A binder for a DUF1801 protein, one step at a time

One arginine gives this site much of its character. It sits in a loop on the target, right beside a leucine, so a long positive charge and a greasy side chain share the same small neighborhood. Around them, strands offer aromatic rings, a nearby loop holds an aspartate, and a helix brings lysines, a glutamate and a histidine. A binder has to satisfy all of these at once.

The target is a DUF1801 domain-containing protein from Xanthocytophaga, and the binder is a minibinder of 65 residues.

Target sequence: MTVLDYIYEQPKELQPILLTLRHLILDSSPQVQEHFDGVPFYTYHRLFCYLNITKTHVTLGMCQGRNLSNEQGILTGNGKQVKHIVVKSLQTIPTTGIREILQEALLVNELHEETKKRKKRQKHSQN
Starting binder sequence: SEENEEGLSPEEKIHHRMAIDLKKAAKEGPEAVRAAFEKYSDEIENSPLPIEVQAAVLKAILVLQ

The two are predicted to dock like this:
Amino acid sequence: MTVLDYIYEQPKELQPILLTLRHLILDSSPQVQEHFDGVPFYTYHRLFCYLNITKTHVTLGMCQGRNLSNEQGILTGNGKQVKHIVVKSLQTIPTTGIREILQEALLVNELHEETKKRKKRQKHSQN
Amino acid sequence: SEENEEGLSPEEKIHHRMAIDLKKAAKEGPEAVRAAFEKYSDEIENSPLPIEVQAAVLKAILVLQ
Repeated sequence: MTVLDYIYEQPKELQPILLTLRHLILDSSPQVQEHFDGVPFYTYHRLFCYLNITKTHVTLGMCQGRNLSNEQGILTGNGKQVKHIVVKSLQTIPTTGIREILQEALLVNELHEETKKRKKRQKHSQN
Repeated sequence: SEENEEGLSPEEKIHHRMAIDLKKAAKEGPEAVRAAFEKYSDEIENSPLPIEVQAAVLKAILVLQ
């Protein structure tokens, strides 16, 4: 099942929201990869974000958790792994804020990747 | 499964075990998921995870939602 197949099976009211968020996610970087396993999820070096739904709204889950500043004030949740943006209608999508959060999250994943590469070089030179 | 760990690097063994534990925890419920996240917090934050491990992490995250 593709992500588009999944989206078109959802309630009609949520489909435009899901399509818009999907576009914002994929437009954030050409290196973002799209996957499906129960829900759409995205990777950039590691887990990046996912889309989930309830009966009435869409949730964009940001997998960088507490590493996101939330300067935009639109992230909710107290989890270490995930913070959420709740979107209830097409008209209320905080597009600018979401773009900014996506860019911050790409940077967080890049910094983790650089930290991994540094640790691997140090481990290699000690051996 | 555990019997298929032969020939894996130490990092690959951890990731294999992690995927098993996270999938089990997701079936058991939120308390088991929180315990598994605590057990593997360093790997989740600091390690590159194979896509199947990343999917297991996500399924566990969804249990907490």

The arginine is target R46, and its leucine neighbor is target L47. In the starting model, the backbones of binder I44 and E45, on helix 2, hydrogen-bond to R46. Most other contacts come from binder helix 3. There I51 and L58 reach target F41, L58, I61 and L62 cover target Y50, V57 and Q54 meet L47, and K59 forms a salt bridge with target D37. Binder F37, on helix 2, rests against target Q81, while Q65, at the chain's end, hydrogen-bonds to target H84.

Everything here, structures and verdicts alike, is computed; nothing was measured at the bench. Each step changes the running best, and a mutation is kept only if the prediction favors it.

1. The first step is P48E, in the binder loop between helices 2 and 3. The proline it replaces rests against target K116, a lysine on a helix. The mutation is predicted to boost binding by a large margin, so E48 enters the running best. Oddly, the new side chain makes only marginal contact with K116, so touch alone doesn't explain the gain. A likely contribution is charge: a negative glutamate should suit the surroundings of a positive lysine better than a neutral proline.

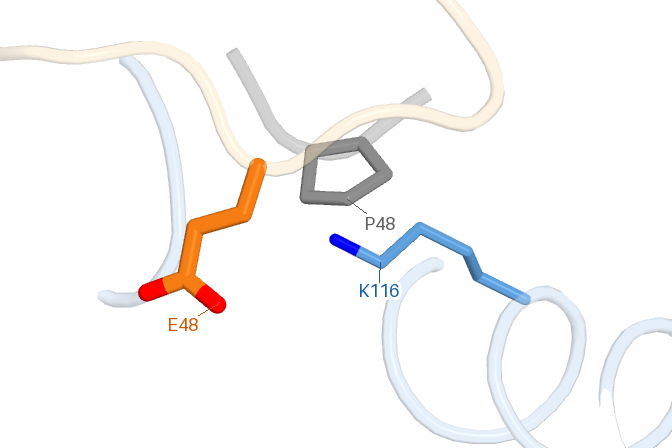
Close-up of P48E, with the old side chain in gray, the new one in orange and target residue K116 in blue. In every panel, a dashed line is a polar contact in that particular model; the description keeps to bonds found in a majority of the models.

2. Next comes I44L, near the end of binder helix 2. I44 meets the target through its backbone, which hydrogen-bonds to R46. The swap is predicted to be tolerated, with no real change either way, and the running best keeps I44. L44 makes the same backbone hydrogen bond. That fits the chemistry, since the two side chains are equally greasy and nearly equal in size, and neither is what holds R46.

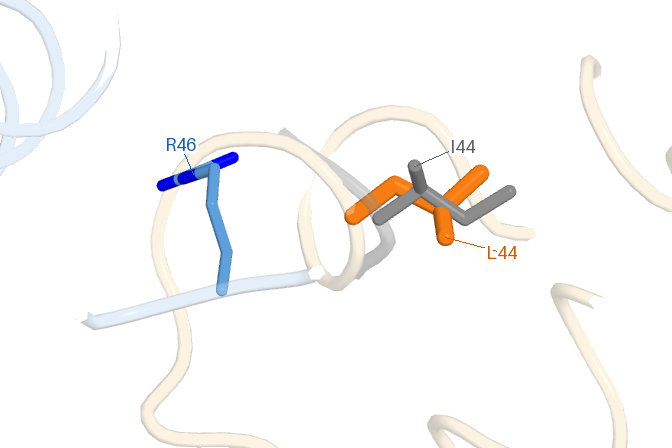
Close-up of I44L, with target residue R46 drawn.

3. A55W tests a small residue on binder helix 3. A55 nestles against target D37 and F41, taking up very little room. Here the modelled interface deteriorates badly, and A55 stays. The model doesn't place the tryptophan complex reliably, so its new contacts can't be read with any trust. The probable reason is size: tryptophan is the largest side chain, and it replaces one of the smallest at a spot already close to the target.

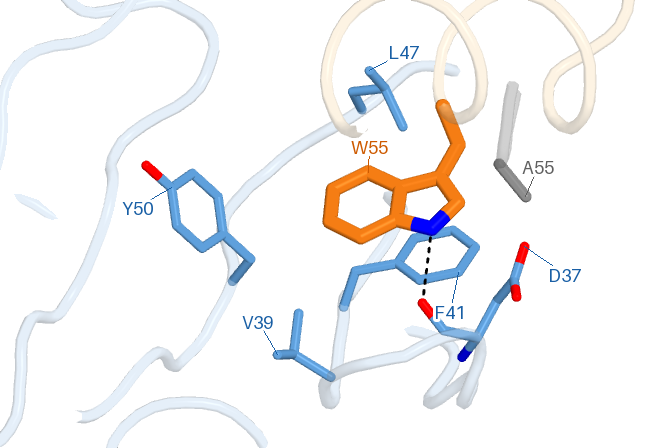
Close-up of A55W, with target residues D37, V39, F41, L47 and Y50 drawn.

4. Q65W changes the last residue of the binder. Q65 both hydrogen-bonds to and rests against target H84. The mutation is predicted to be severely damaging, so the running best retains Q65. W65 does find surface to cover, touching target Y50, T59 and H84, but the hydrogen bond is gone and nearby I61 lets go of target Q81. More aromatic contact apparently doesn't repay the loss of a polar partner for H84.

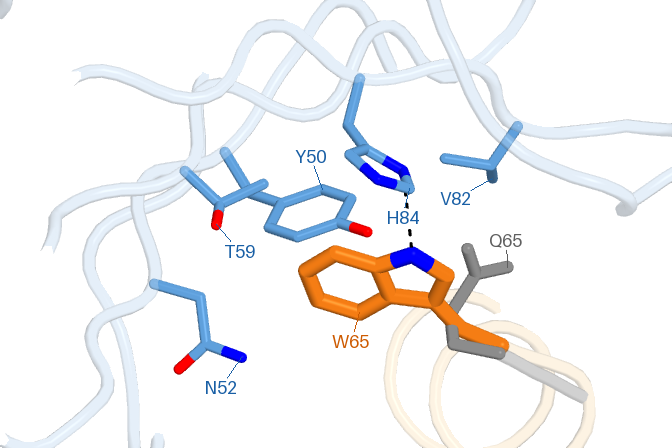
Close-up of Q65W, with target residues Y50, N52, T59, V82 and H84 drawn.

5. Two mutations arrive together near the end of helix 3: L62N and L64H. L62 lies against the ring of target Y50, whereas L64 has no steady contact with the target. Together they are predicted to diminish binding, and neither is kept. The binder settles into a different pose, in which neither new residue holds the target steadily. Losing a greasy side chain at 62 may well matter, as asparagine is a poor match for an aromatic ring, but the pair can't be separated.

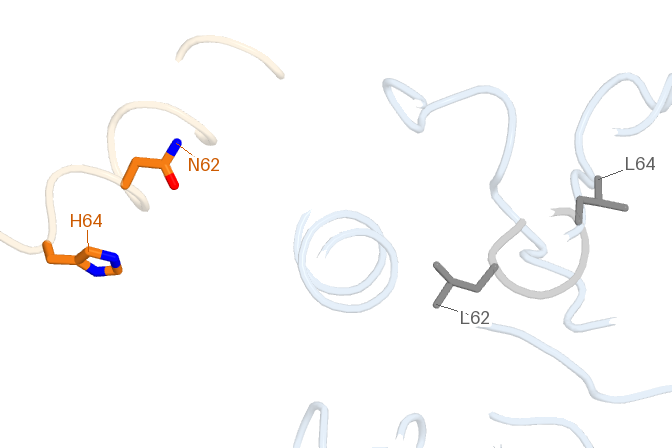
Close-up of L62N and L64H, with the old binder laid onto the new pose and no target residue near enough to be drawn.

6. Q54M returns to the neighborhood of the arginine. From helix 3, Q54 touches target R46 and L47, and its side chain hydrogen-bonds to the backbone of L47. The modelled interface improves with methionine, and M54 joins E48 in the running best. The hydrogen bond is lost, and L58 gives up a contact with L47, yet M54 still covers R46 and L47 and adds target T43. A flexible, greasy side chain probably suits L47 better than a polar one.

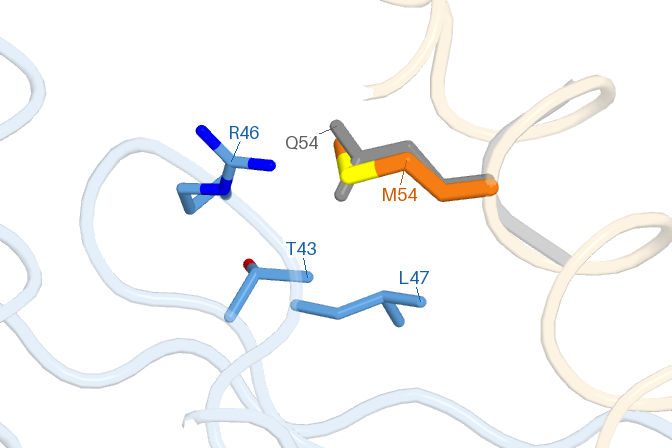
Close-up of Q54M, with target residues T43, R46 and L47 drawn.

7. L58I and L62F reshape the greasy face of helix 3 together. L58 covers target F41 and Y50, while L62 covers V39 and Y50. The pair is predicted to be damaging, and both leucines remain. This is a puzzle on paper: I58 adds V39 and L47 to its contacts, F62 adds N52, and M54, K59 and Q65 each pick up something new. Only I61's hold on Q81 is lost. The contacts don't account for the result, and nothing here shows which mutation is responsible.

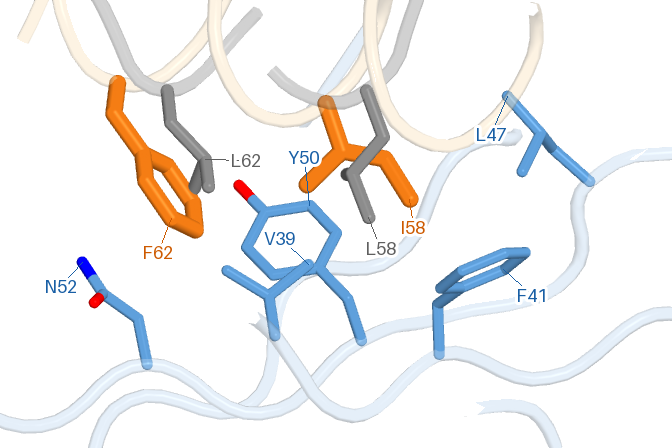
Close-up of L58I and L62F, with target residues V39, F41, L47, Y50 and N52 drawn.

8. L58Q then tests position 58 alone, putting a polar side chain where L58 meets the rings of target F41 and Y50. It is predicted to diminish binding, so L58 stays put. Q58 keeps F41 and gains L47 but lets go of Y50, while Q65 adds a contact with target V82. The likely cost is polarity: glutamine has to bury a group that wants water or a hydrogen bond, and none to the target appears here.

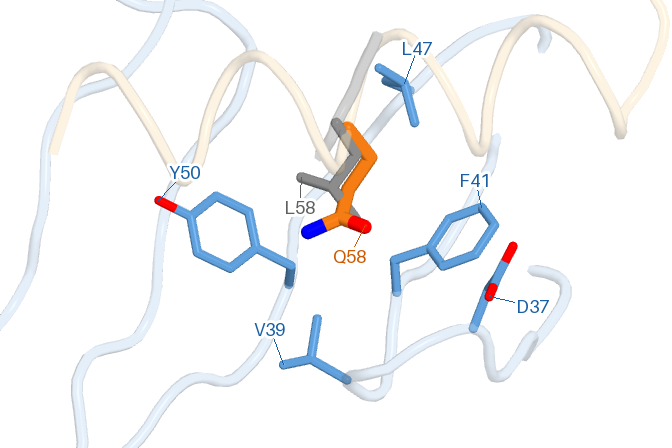
Close-up of L58Q, with target residues D37, V39, F41, L47 and Y50 drawn.

9. F37M and K59N come as a pair from separate helices. F37 rests against target Q81; K59 touches target D37 and forms a salt bridge with it. Taken together, the mutations are predicted to be advantageous, and M37 and N59 both enter the running best. M37 still covers Q81. N59 trades the salt bridge for a side-chain hydrogen bond to the backbone of D37, and L58 regains L47. Giving up a salt bridge would normally look costly, so the contacts don't fully explain the gain, nor do they say which mutation earned it.

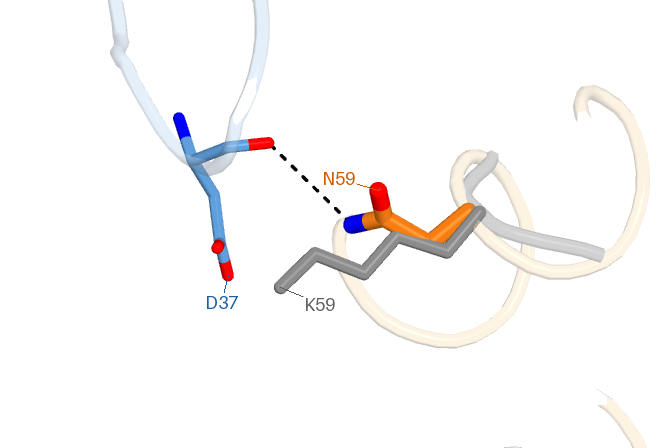
Close-up of K59N, with target residue D37 drawn.

10. E45S removes a charge beside the arginine. In the running best, E45 forms a salt bridge with target R46, and its backbone hydrogen-bonds to target H112. With serine, the modelled interface deteriorates sharply, and E45 is retained. S45 offers only a backbone hydrogen bond to R46, and N59 loses its bond to D37. Serine is short and uncharged, so the missing salt bridge is the natural suspect.

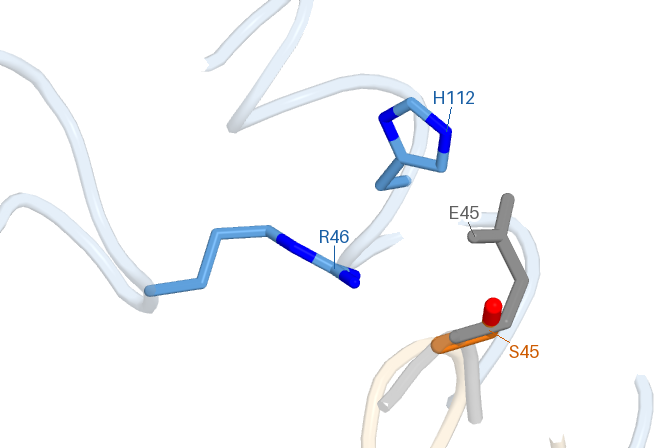
Close-up of E45S, with target residues R46 and H112 drawn.

11. E48L revisits the loop position changed in the first step. By now E48 sits close to target E113, a like charge that might seem unfavorable. Even so, leucine is predicted to be heavily damaging, and E48 holds its place. L48 only grazes target H45 and K116, though the backbone of E45 gains a hydrogen bond to R46. As with the original proline, a neutral side chain fares worse than glutamate, which again hints that negative charge near K116 helps despite E113.

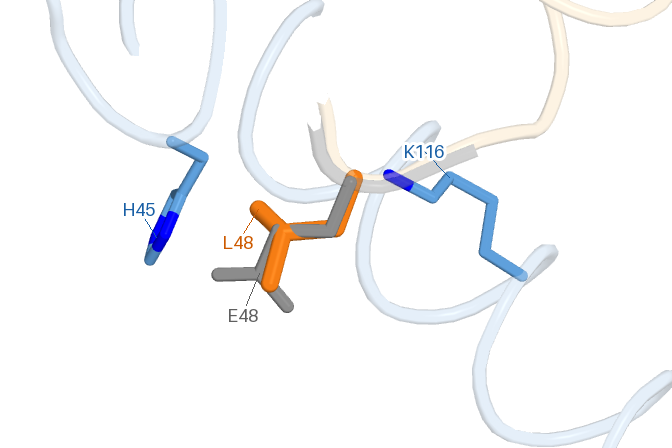
Close-up of E48L, with target residues H45 and K116 drawn.

12. E45M tries a long, greasy side chain in place of the glutamate that pairs with R46 and whose backbone reaches H112. Predicted binding falls by a wide margin, and the glutamate stays. The backbones of M45 and N46 now hydrogen-bond to R46, but I44 loses its own such bond, L58 drops L47, and N59 lets go of D37. Methionine is similar in length to glutamate but has no charge, so length alone doesn't seem to be enough beside an arginine.

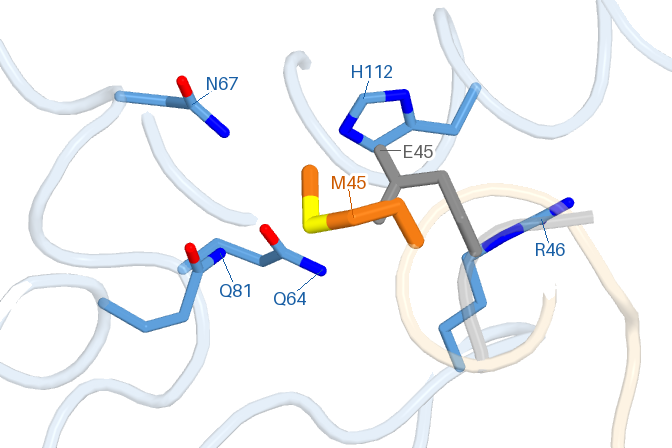
Close-up of E45M, with target residues R46, Q64, N67, Q81 and H112 drawn.

13. A55V and N59F enlarge two neighboring positions on helix 3. A55 lies against target D37 and F41, while the N59 side chain hydrogen-bonds to the backbone of D37. The double mutation is predicted to be strongly damaging, so both A55 and N59 remain. V55 keeps F41 but not D37; F59 touches D37 without a hydrogen bond. Greasy bulk near an aspartate is a plausible problem, although the two effects can't be told apart.

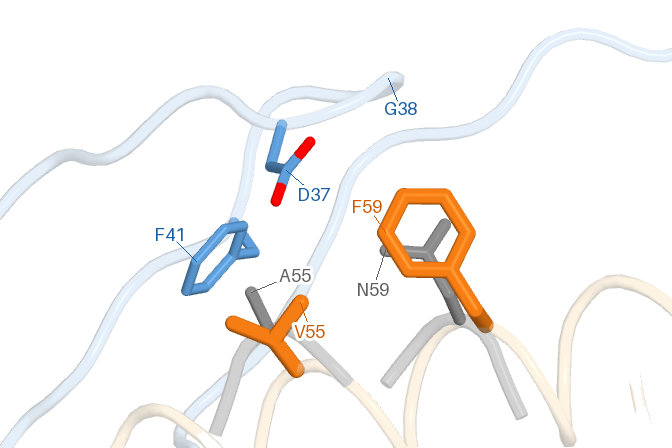
Close-up of A55V and N59F, with target residues D37, G38 and F41 drawn.

14. E45Q is the gentlest test of the glutamate, nearly matching its size while removing the charge that pairs with R46. The change is predicted to diminish binding, and E45 survives again. Q45 keeps the backbone hydrogen bond to H112, adds one to R46, and rests against H112 as well. The salt bridge, however, is gone. With shape almost unchanged, the lost charge is the simplest explanation.

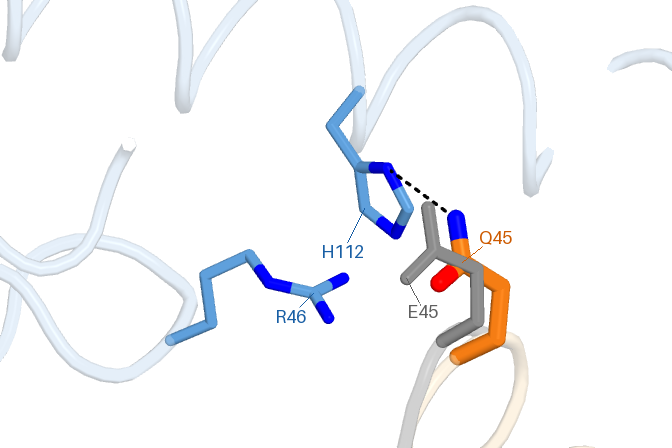
Close-up of E45Q, with target residues R46 and H112 drawn.

15. N59H exchanges one polar side chain for a larger one. N59 hydrogen-bonds to the backbone of target D37. Histidine is predicted to be tolerated, leaving the interface about as good as before, and the running best keeps N59. H59 preserves that hydrogen bond and also rests against D37, while L62 loses its contact with V39. Both side chains are polar and can serve D37, which probably explains why they come out level.

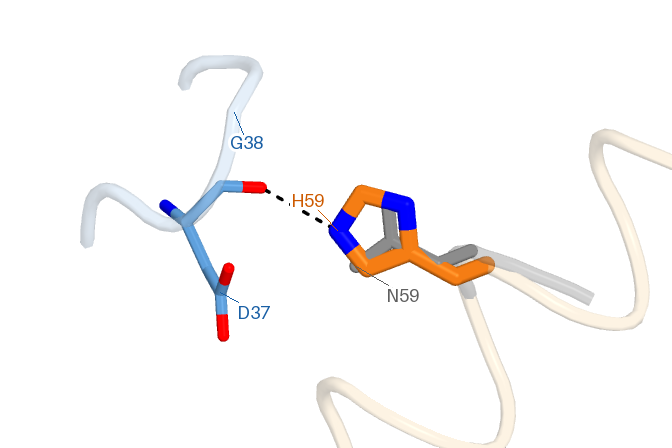
Close-up of N59H, with target residues D37 and G38 drawn.

16. I44M and A55F are introduced together. I44 contributes its backbone hydrogen bond to R46, and A55 sits against target D37 and F41. The modelled interface deteriorates severely, and neither mutation is kept. M44 retains the backbone bond and F55 still touches D37 and F41, but L58 loses L47 and N59 loses its bond to D37. Phenylalanine's bulk at 55 may be pushing on its surroundings, though the pairing leaves this unproven.

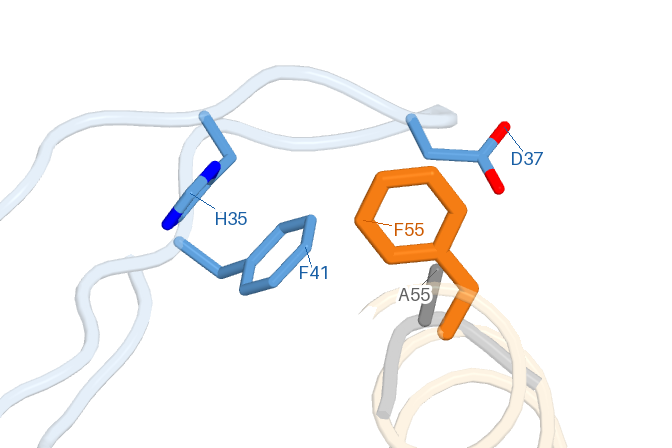
Close-up of A55F, with target residues H35, D37 and F41 drawn.

17. E45N and L62F pair a shorter polar residue with a larger aromatic one. E45 holds R46 by a salt bridge and H112 through its backbone; L62 covers target V39 and Y50. The combination is predicted to be severely damaging, and the running best stands unchanged. N45 keeps the H112 bond but has no charge for R46, F62 touches the same two residues as before, and N59 again loses D37. The missing salt bridge is a reasonable suspect, with the share owed to L62F unknown.

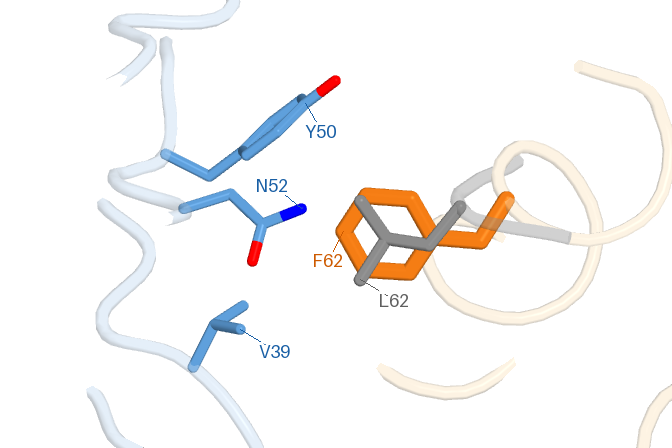
Close-up of L62F, with target residues V39, Y50 and N52 drawn.

18. M54Q puts glutamine back where methionine covers target T43, R46 and L47. It is predicted to diminish binding, and M54 stays. Q54 recovers its side-chain hydrogen bond to the backbone of L47 and still touches that leucine, but T43 and R46 are no longer covered. The result mirrors the earlier exchange: at this spot, greasy coverage seems worth more than one hydrogen bond.

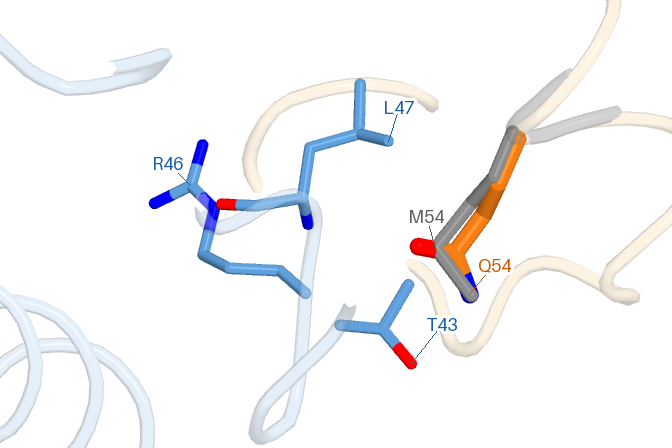
Close-up of M54Q, with target residues T43, R46 and L47 drawn.

The overall best is therefore the design that carries P48E, Q54M, F37M and K59N. It is predicted to bind far better than the start, with a confidently modelled interface, though whether it truly binds is unknown.

Final binder sequence: SEENEEGLSPEEKIHHRMAIDLKKAAKEGPEAVRAAMEKYSDEIENSELPIEVMAAVLNAILVLQ

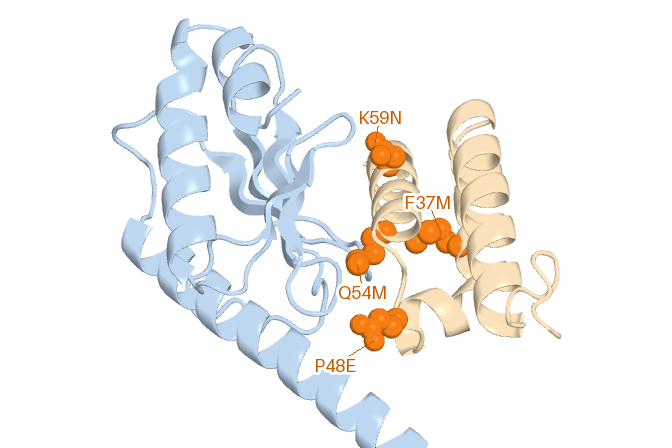
The whole final complex, with the target in pale blue, the binder in pale orange and the side chains that differ from the start as orange spheres.

What does this target want from a binder? Beside target R46, the predictions favor a glutamate at position 45: every uncharged replacement tried there comes out worse, although asparagine was tested only alongside another mutation. At position 48 they favor glutamate over both proline and leucine, probably for its charge near K116, even with E113 close by.

Helix 3 needs a greasy face. Methionine at 54 is preferred to glutamine in both directions, covering T43, R46 and L47. Leucine at 58 suits F41, L47 and Y50 better than glutamine does. Leucine at 62 is the safest choice against V39 and Y50, but its alternatives were only ever tried in company, so that lesson is softer. I51, V57 and I61 also line this face, though they were never varied.

Position 55 should stay small. Tryptophan alone is predicted to be very harmful, and valine and phenylalanine fare badly in combinations. At 59, a polar side chain that can hydrogen-bond to the backbone of D37 looks right, with asparagine and histidine about equal. At 65, glutamine's hydrogen bond to H84 is favored over tryptophan's bulk.

Position 44 is more forgiving, since it works through its backbone and accepts leucine. At 37, methionine keeps the contact with Q81, but its own benefit was never separated from that of K59N. Above all, the predictions advise against neutralizing the charge opposite R46, crowding position 55, or assuming that more contacts make a better interface.